Interviewer: How does a helical binder grip a face of beta strands and loops where nonpolar side chains lie right beside aspartates? That is the problem on this minor tail protein.

The target sequence, possibly one domain of it: MCWGRLGAGAGGWTPYTPTFTASGGGAALGNGLMDAEYTLNGDECHLRISFVAGSSTTFGTGGLRWGLPFTAAALPHASMFWAGSAMCSDTGLAYYPGMCRITGGVGYLVGISTTTAAGSTPTEWRPATPFTWATGDYASFGITYRIA

The starting design, an 82-residue minibinder: QSILEIFDLYERIFHAMREMKEQGQALDAENFRALLKRMLEDGDVTERQREELRRHLQNPADFANLLPSMVRKVDEYDARNQ

Computed backbone of the complex, before any changes:
């Protein structure tokens, strides 16, 4: 076996750069960093994203969104979604465990807080939620979903 | 380079800012710039971290965005730990 195979991406995980947007517009990655990769088992996508906000990163308004490598398959009901794990950090100060979710048929995932009042929608990550996002703040996501 | 190096740098900047305040130094632009310069000369930072520090020192907009966010975090830390 050639030594070149050991360094190639042929071992299963493909790097990609998620887009960074917000549902109300105005978000841009700027000089922020993404370190993300996926692997496919048929139409099943296993995805990892790491994100650090840079000094020129803007967060816009509405829910924060991280782009997928492939659009997610449709799901039969609006209440269904692909669910995963997440963590974010108000860097230096605190860590916030959470979850991530992908609505069927969309091209992005969102982070959500694990704390909700009974009967309420989980709190989606926004420019001021779970903390005021700023330079150096961090997010990490892990999820498996079916591609369209 | 590694996104972890950059995350670790911003954690280190926050902790250094907190130490500055604990020592009675003002958290102003002059002192913060001096802090970043000292970190740039530190033997324990990686070259990728040096590049990030240089960007803040050389780009006024980047500097202006970073300082208030770090001050907010230090102030919130103090409020939580009184």
């Amino acid at each position: 076996m050639c030594w070149g195979r050991l360094g190639a991406g042929a071992g299963g995980w493909t790097p990609y750069t998620p887009t960074f947007t917000a549902s109300g517009g105005g978000a841009a990655l700027g000089n922020g960093l993404m370190d993300a990769e996926y692997t496919l088992n048929g139409d099943e996508c296993h995805l990892r994203i790491s994100f650090v906000a840079g000094s020129s990163t803007t967060f816009g308004t509405g829910g924060l969104r991280w782009g997928l490598p492939f659009t997610a398959a449709a799901l039969p009901h609006a209440s269904m979604f692909w669910a995963g794990s997440a963590m974010c950090s108000d860097t230096g100060l605190a860590y916030y465990p959470g979850m991530c979710r992908i609505t069927g048929g969309v091209g992005y995932l969102v982070g959500i807080s694990t704390t909700t009042a009974a009967g309420s929608t989980p709190t989606e990550w926004r420019p001021a939620t779970p903390f005021t996002w700023a330079t150096g703040d961090y997010a990490s996501f892990g999820i498996t979903y079916r591609i369209a | 380079q590694s996104i972890l190096e950059i995350f670790d740098l911003y954690e280190r900047i926050f902790h250094a800012m907190r130490e500055m305040k604990e020592q009675g130094q003002a958290l102003d632009a002059e002192n913060f710039r001096a802090l970043l310069k000292r970190m740039l000369e530190d033997g324990d930072v990686t070259e990728r971290q040096r590049e990030e520090l240089r960007r803040h020192l050389q780009n006024p907009a980047d500097f202006a965005n970073l300082l208030p966010s770090m001050v907010r975090k230090v102030d919130e830390y103090d409020a939580r730990n009184q």

Designer: It has to cover nonpolar surface without burying charges that lack partners. Every structure and binding effect here is computed, not measured in a laboratory. Each mutant is built on and compared with the reference, the best design so far.

Interviewer: F14, on the binder's helix 1, rests against target G92 and L93. True or false: F14D would outperform the reference?

Designer: False, it is predicted to do far worse, and no reliable complex emerges. Aspartate probably removes nonpolar cover and leaves a charge in its place.

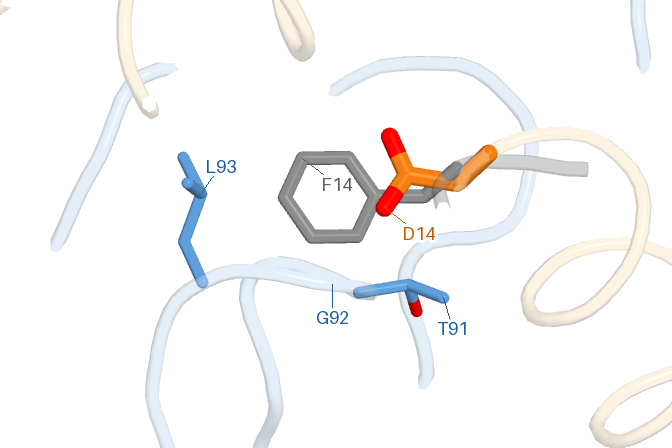
F14D beside target T91, G92 and L93, with the old side chain gray, the new one orange and target residues blue. These views use one predicted model apiece and draw its polar contacts as dashes; the text counts only contacts that most of the models share.

Interviewer: K73, on helix 4, forms salt bridges with target D90 and D137 and hydrogen bonds to the T91 backbone. Tighter or looser binding after K73Y?

Designer: Much looser, by prediction. The binder's placement becomes uncertain, plausibly because a neutral ring cannot balance those aspartates.

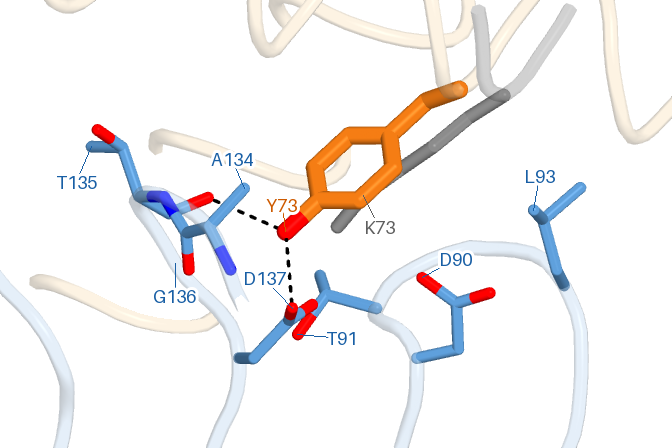
K73Y with target D90, T91 and D137.

Interviewer: I3, early in helix 1, sits against target L33, D35, S50, F51 and V52. Would I3F bind more weakly or more strongly?

Designer: More weakly, the prediction says. Phenylalanine keeps only target S50 and V52, suggesting that the ring is too bulky to settle where isoleucine does.

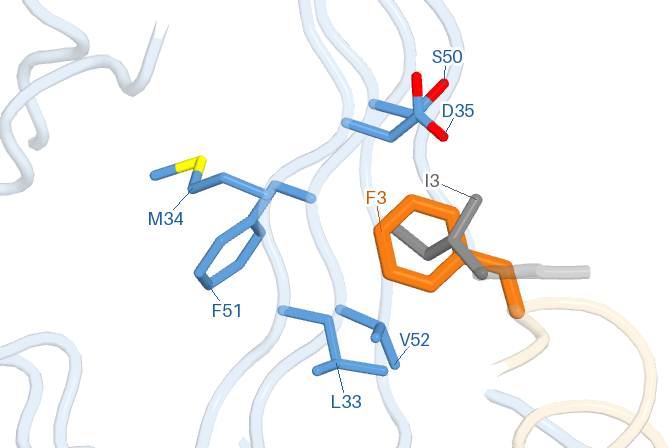
I3F among target L33, D35, S50 and V52.

Interviewer: H15 on helix 1 grazes target G92, while N65 on helix 4 hydrogen bonds to the target's S55 backbone. True or false: H15S+N65Q would beat the reference?

Designer: False, they are expected to roughly tie, so the reference stays. Serine makes no lasting contact, and glutamine only brushes target S55 and T135. That hydrogen bond seems dispensable, at least in this pairing.

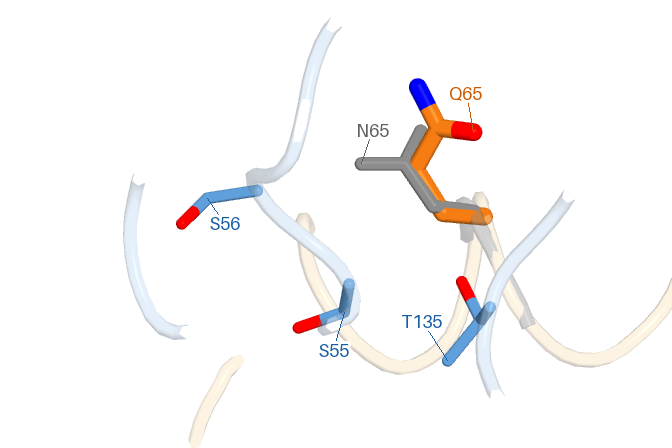
N65Q with target S55, S56 and T135.

Interviewer: F14Y+N65D alters the ring over target G92 and L93, along with the amide bonded to target S55. Tighter or looser?

Designer: Far looser as modelled, with no dependable binding arrangement. The added hydroxyl or the new negative charge could be responsible, but neither is tested alone.

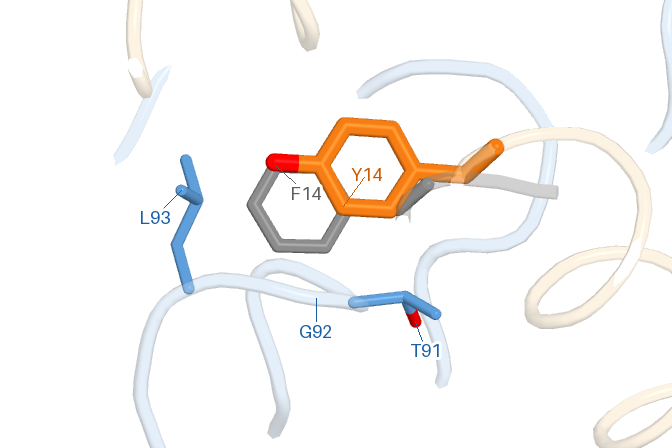
F14Y with target T91, G92 and L93.

Interviewer: S69, on helix 4, just reaches target A134 and T135. Would S69M bind more weakly or more strongly?

Designer: Much more weakly, according to the prediction. There is no trustworthy structure to inspect, but methionine may be too long for the gap.

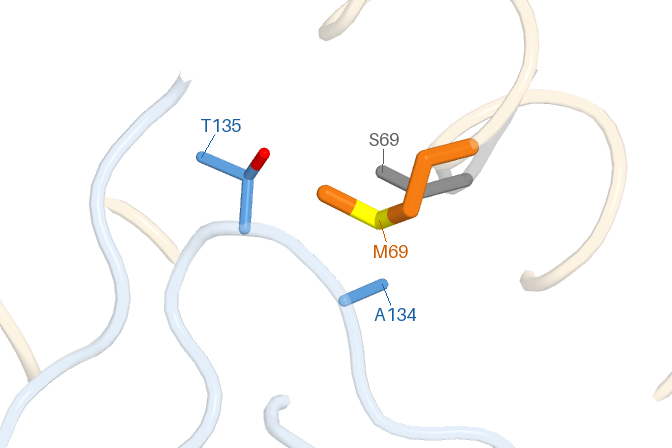
S69M beside target A134 and T135.

Interviewer: Y10 on helix 1 covers target T135 and G136. R80 on helix 4 leans on target L93 and hydrogen bonds to Y96. True or false: Y10S+R80Y would outperform the reference?

Designer: False, its computed binding is far worse, and the binder finds no convincing position. Losing the ring at position 10 could strip away packing, though the arginine replacement may contribute too.

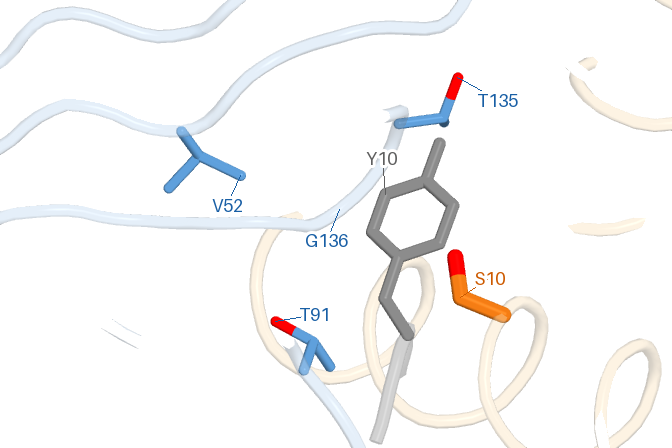
Y10S with target V52, T91, T135 and G136.

Interviewer: Back to I3, lodged against the target strands around L33 and V52. Tighter or looser after I3Y?

Designer: Predicted to be far looser, without a well-defined complex. Tyrosine probably shares phenylalanine's size problem and adds a hydroxyl that is costly to bury.

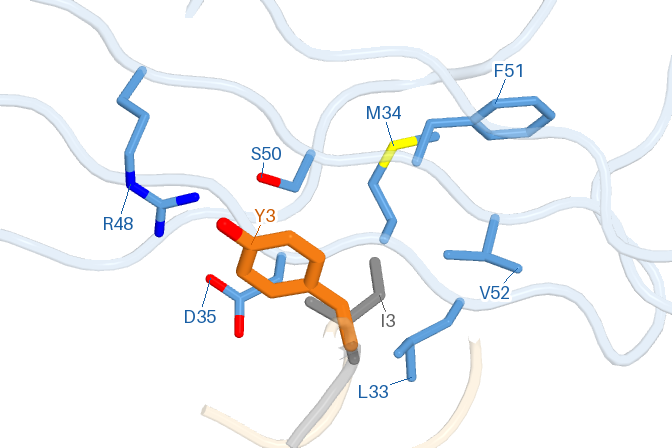
I3Y among target L33, D35, R48, S50 and V52.

Interviewer: Would I3V, on that same patch, bind more weakly or more strongly?

Designer: More strongly in the prediction, and it becomes the reference. Valine retains target L33, D35, S50 and V52 and picks up M34 and Y138, while F51 drops out. Binder I6 also reaches target V52. A smaller branched side chain may let the helix seat more closely.

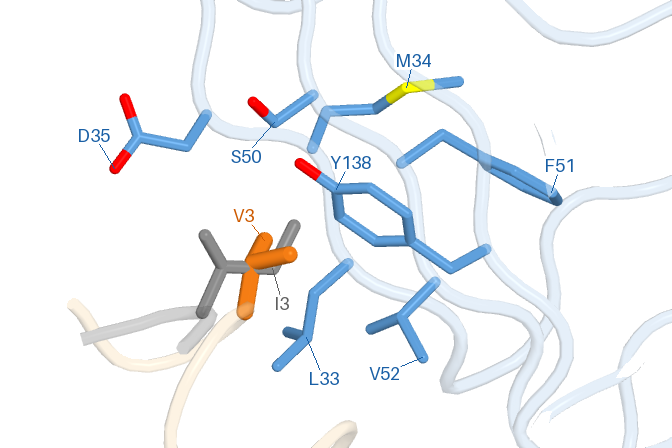
I3V among target L33, M34, D35, S50, V52 and Y138.

Interviewer: E76, on helix 4, lies against target L93 and near the like charge of D90. True or false: E76R would outperform the reference?

Designer: False, it is predicted to underperform. Arginine does form a salt bridge with target D90, and helix 1 gains some packing, but this position's contact with target L93 disappears. The contacts don't readily explain the decline.

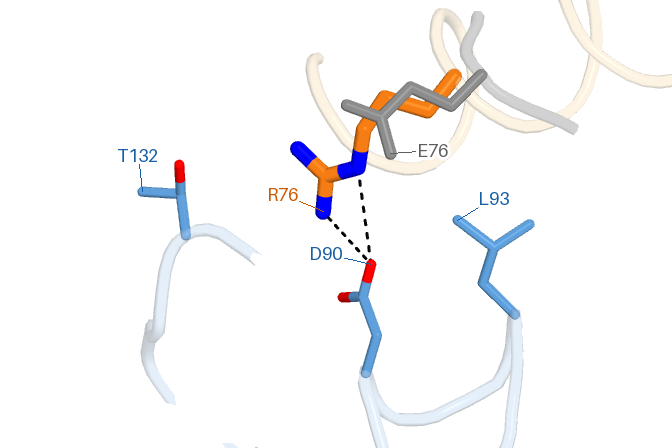
E76R with target D90, L93 and T132.

Interviewer: Its neighbor Y77 also rests on target L93. Tighter or looser after Y77F?

Designer: Neither, really, as computed, so tyrosine stays. Phenylalanine makes the same contact, which suggests the hydroxyl contributes little.

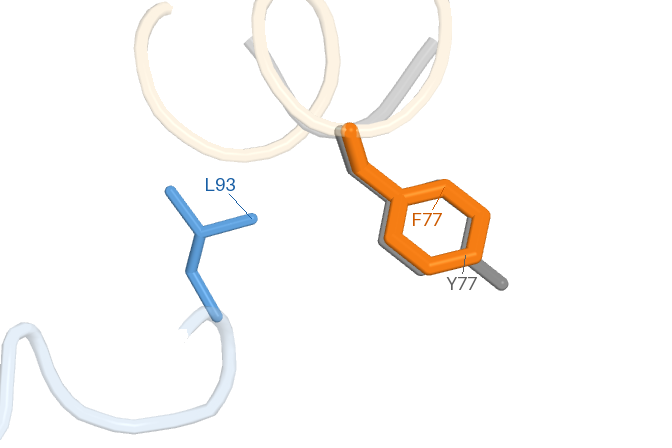
Y77F beside target L93.

Interviewer: Y10L replaces the ring over target T135 and G136. Weaker binding, or stronger?

Designer: Much weaker is the expectation, and the bound arrangement is unresolved. Being nonpolar apparently isn't enough. A flat ring may suit the backbone exposed at a glycine better than leucine or serine does.

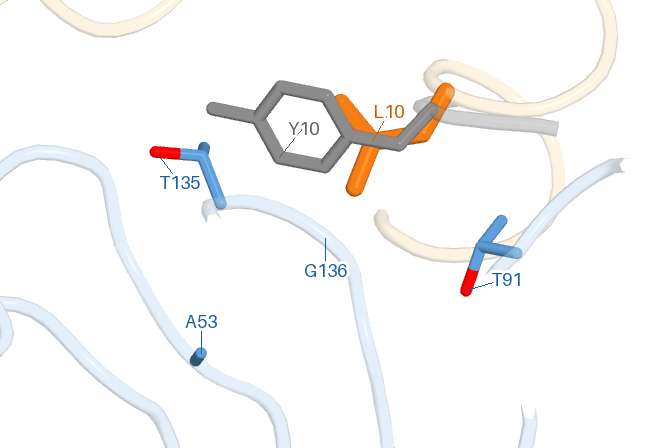
Y10L with target A53, T91, T135 and G136.

Interviewer: S2, at the start of helix 1, only skims target L33. True or false: S2R would beat the reference?

Designer: True, it is predicted to bind better and is carried forward. Arginine lies along target L33 and hydrogen bonds to the M34 backbone. Its long, polar-tipped side chain probably suits a strand offering both nonpolar surface and an available backbone group.

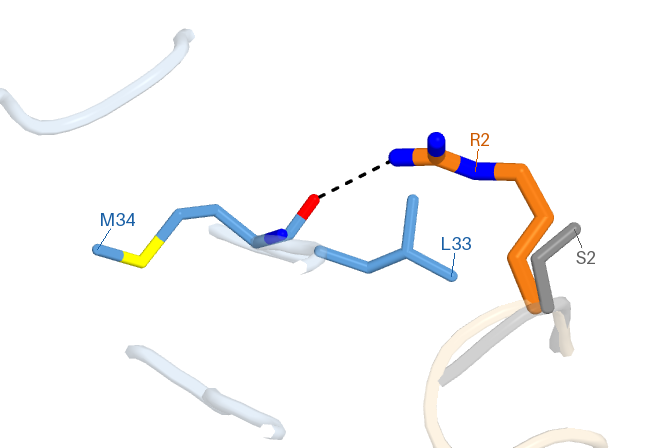
S2R beside target L33 and M34.

Interviewer: On helix 4, D62 now presses against target S55, and S69 grazes target A134. Tighter or looser after D62L+S69A?

Designer: Tighter, as modelled, and both mutations enter the reference. Leucine only brushes target N31, S55 and S56, and alanine brushes target T135. Elsewhere, binder F7 gains target S89, and binder Y10 gains target V52 and G54. Binder L66 leaves target T135, while target D90 loses its salt bridge to binder R72 and its packing with binder K73. The binder may be shifting toward helix 1, but neither mutation can take the credit alone.

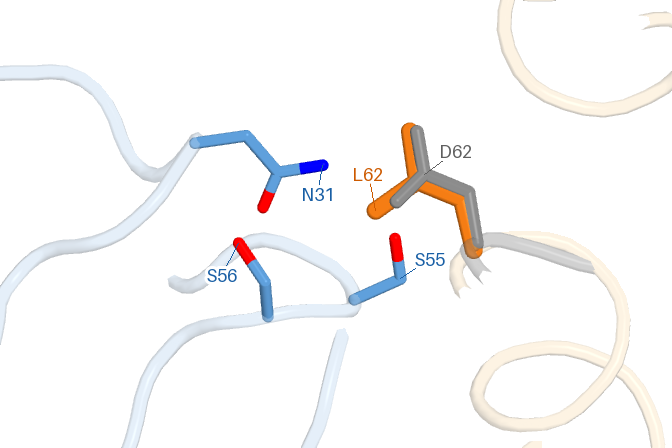
D62L with target N31, S55 and S56, the old binder laid onto the new pose.

Interviewer: Binder K73 still bridges target D90 and D137, and binder R80 rests on target L93. Would K73A+R80K bind more weakly or more strongly?

Designer: Far more weakly, by prediction, with no credible docked structure. Losing the charge at position 73 is the likelier cause, given K73Y, although R80K isn't tested separately.

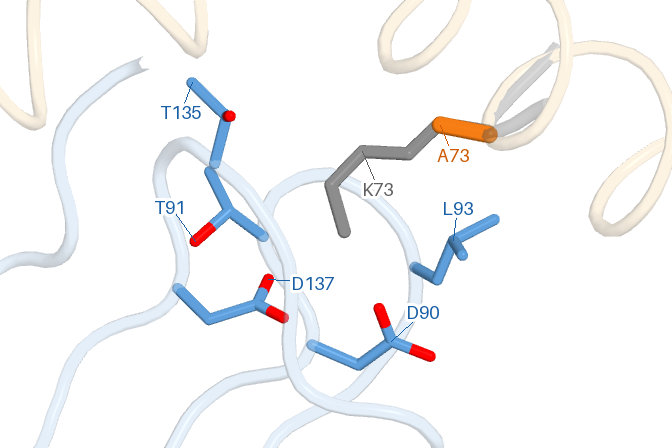
K73A with target D90, T91 and D137, the mutant laid onto the earlier design's pose.

Interviewer: Binder Y77 now makes only glancing contact with target L93. True or false: Y77W would outperform the reference?

Designer: False, a near tie is predicted, and the reference stands. Tryptophan sits more fully against target L93, but that seems to add little.

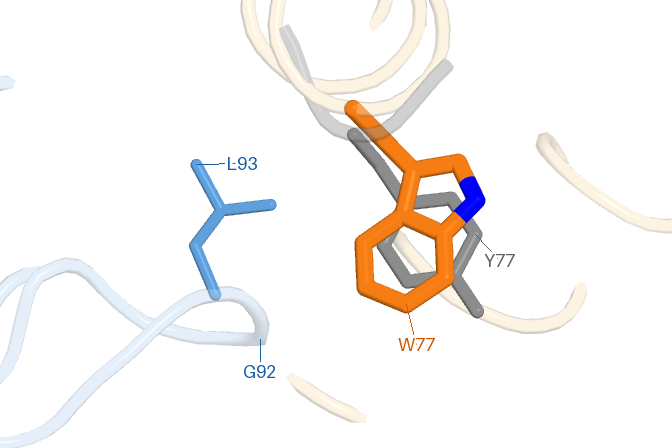
Y77W beside target G92 and L93.

Interviewer: E47, on helix 3, has no persistent contact with the target. Tighter or looser after E47P?

Designer: Neither, in the prediction, so it isn't kept. Proline makes no steady contact either. It often disrupts helices, but this position appears to tolerate it.

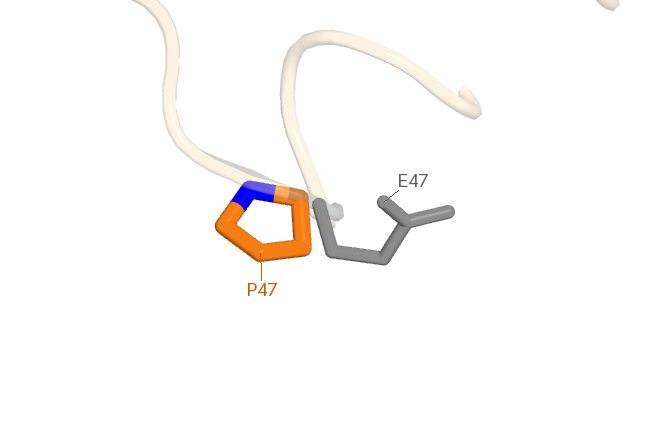
E47P, with no target residue close enough to be drawn.

Interviewer: Which design is best overall?

Designer: The one carrying S2R+I3V+D62L+S69A. It is predicted to bind far better than the start, with a confidently modelled interface.

Its sequence: QRVLEIFDLYERIFHAMREMKEQGQALDAENFRALLKRMLEDGDVTERQREELRRHLQNPALFANLLPAMVRKVDEYDARNQ

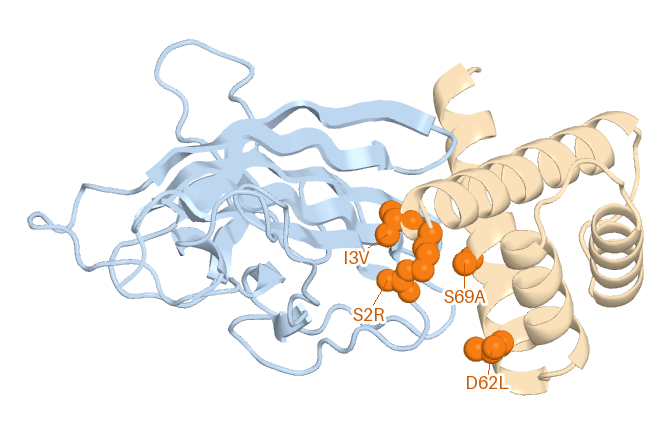
The whole final complex, with the target pale blue, the binder pale orange and side chains that differ from the start as orange spheres.

Interviewer: So what does this target want from a binder?

Designer: The predictions favor a close fit along helix 1. Position 3 suits a small branched side chain, valine, against target L33, S50, V52 and Y138. Arginine at position 2 reaches the target's M34 backbone and, in the final complex, pairs with D35. Binder Y10 and F14 lay rings over target G136 and G92. Binder I6 and F7 add packing, though no mutation tests them.

On helix 4, the predictions favor lysine at 73 between target D90 and D137, and leucine at 62 together with alanine at 69. Position 77 accepts tyrosine, phenylalanine or tryptophan. They argue against aromatic bulk at 3, methionine at 69, aspartate at 14, and removing the ring at 10 or the charge at 73. They also disfavor arginine at 76, despite its extra salt bridge.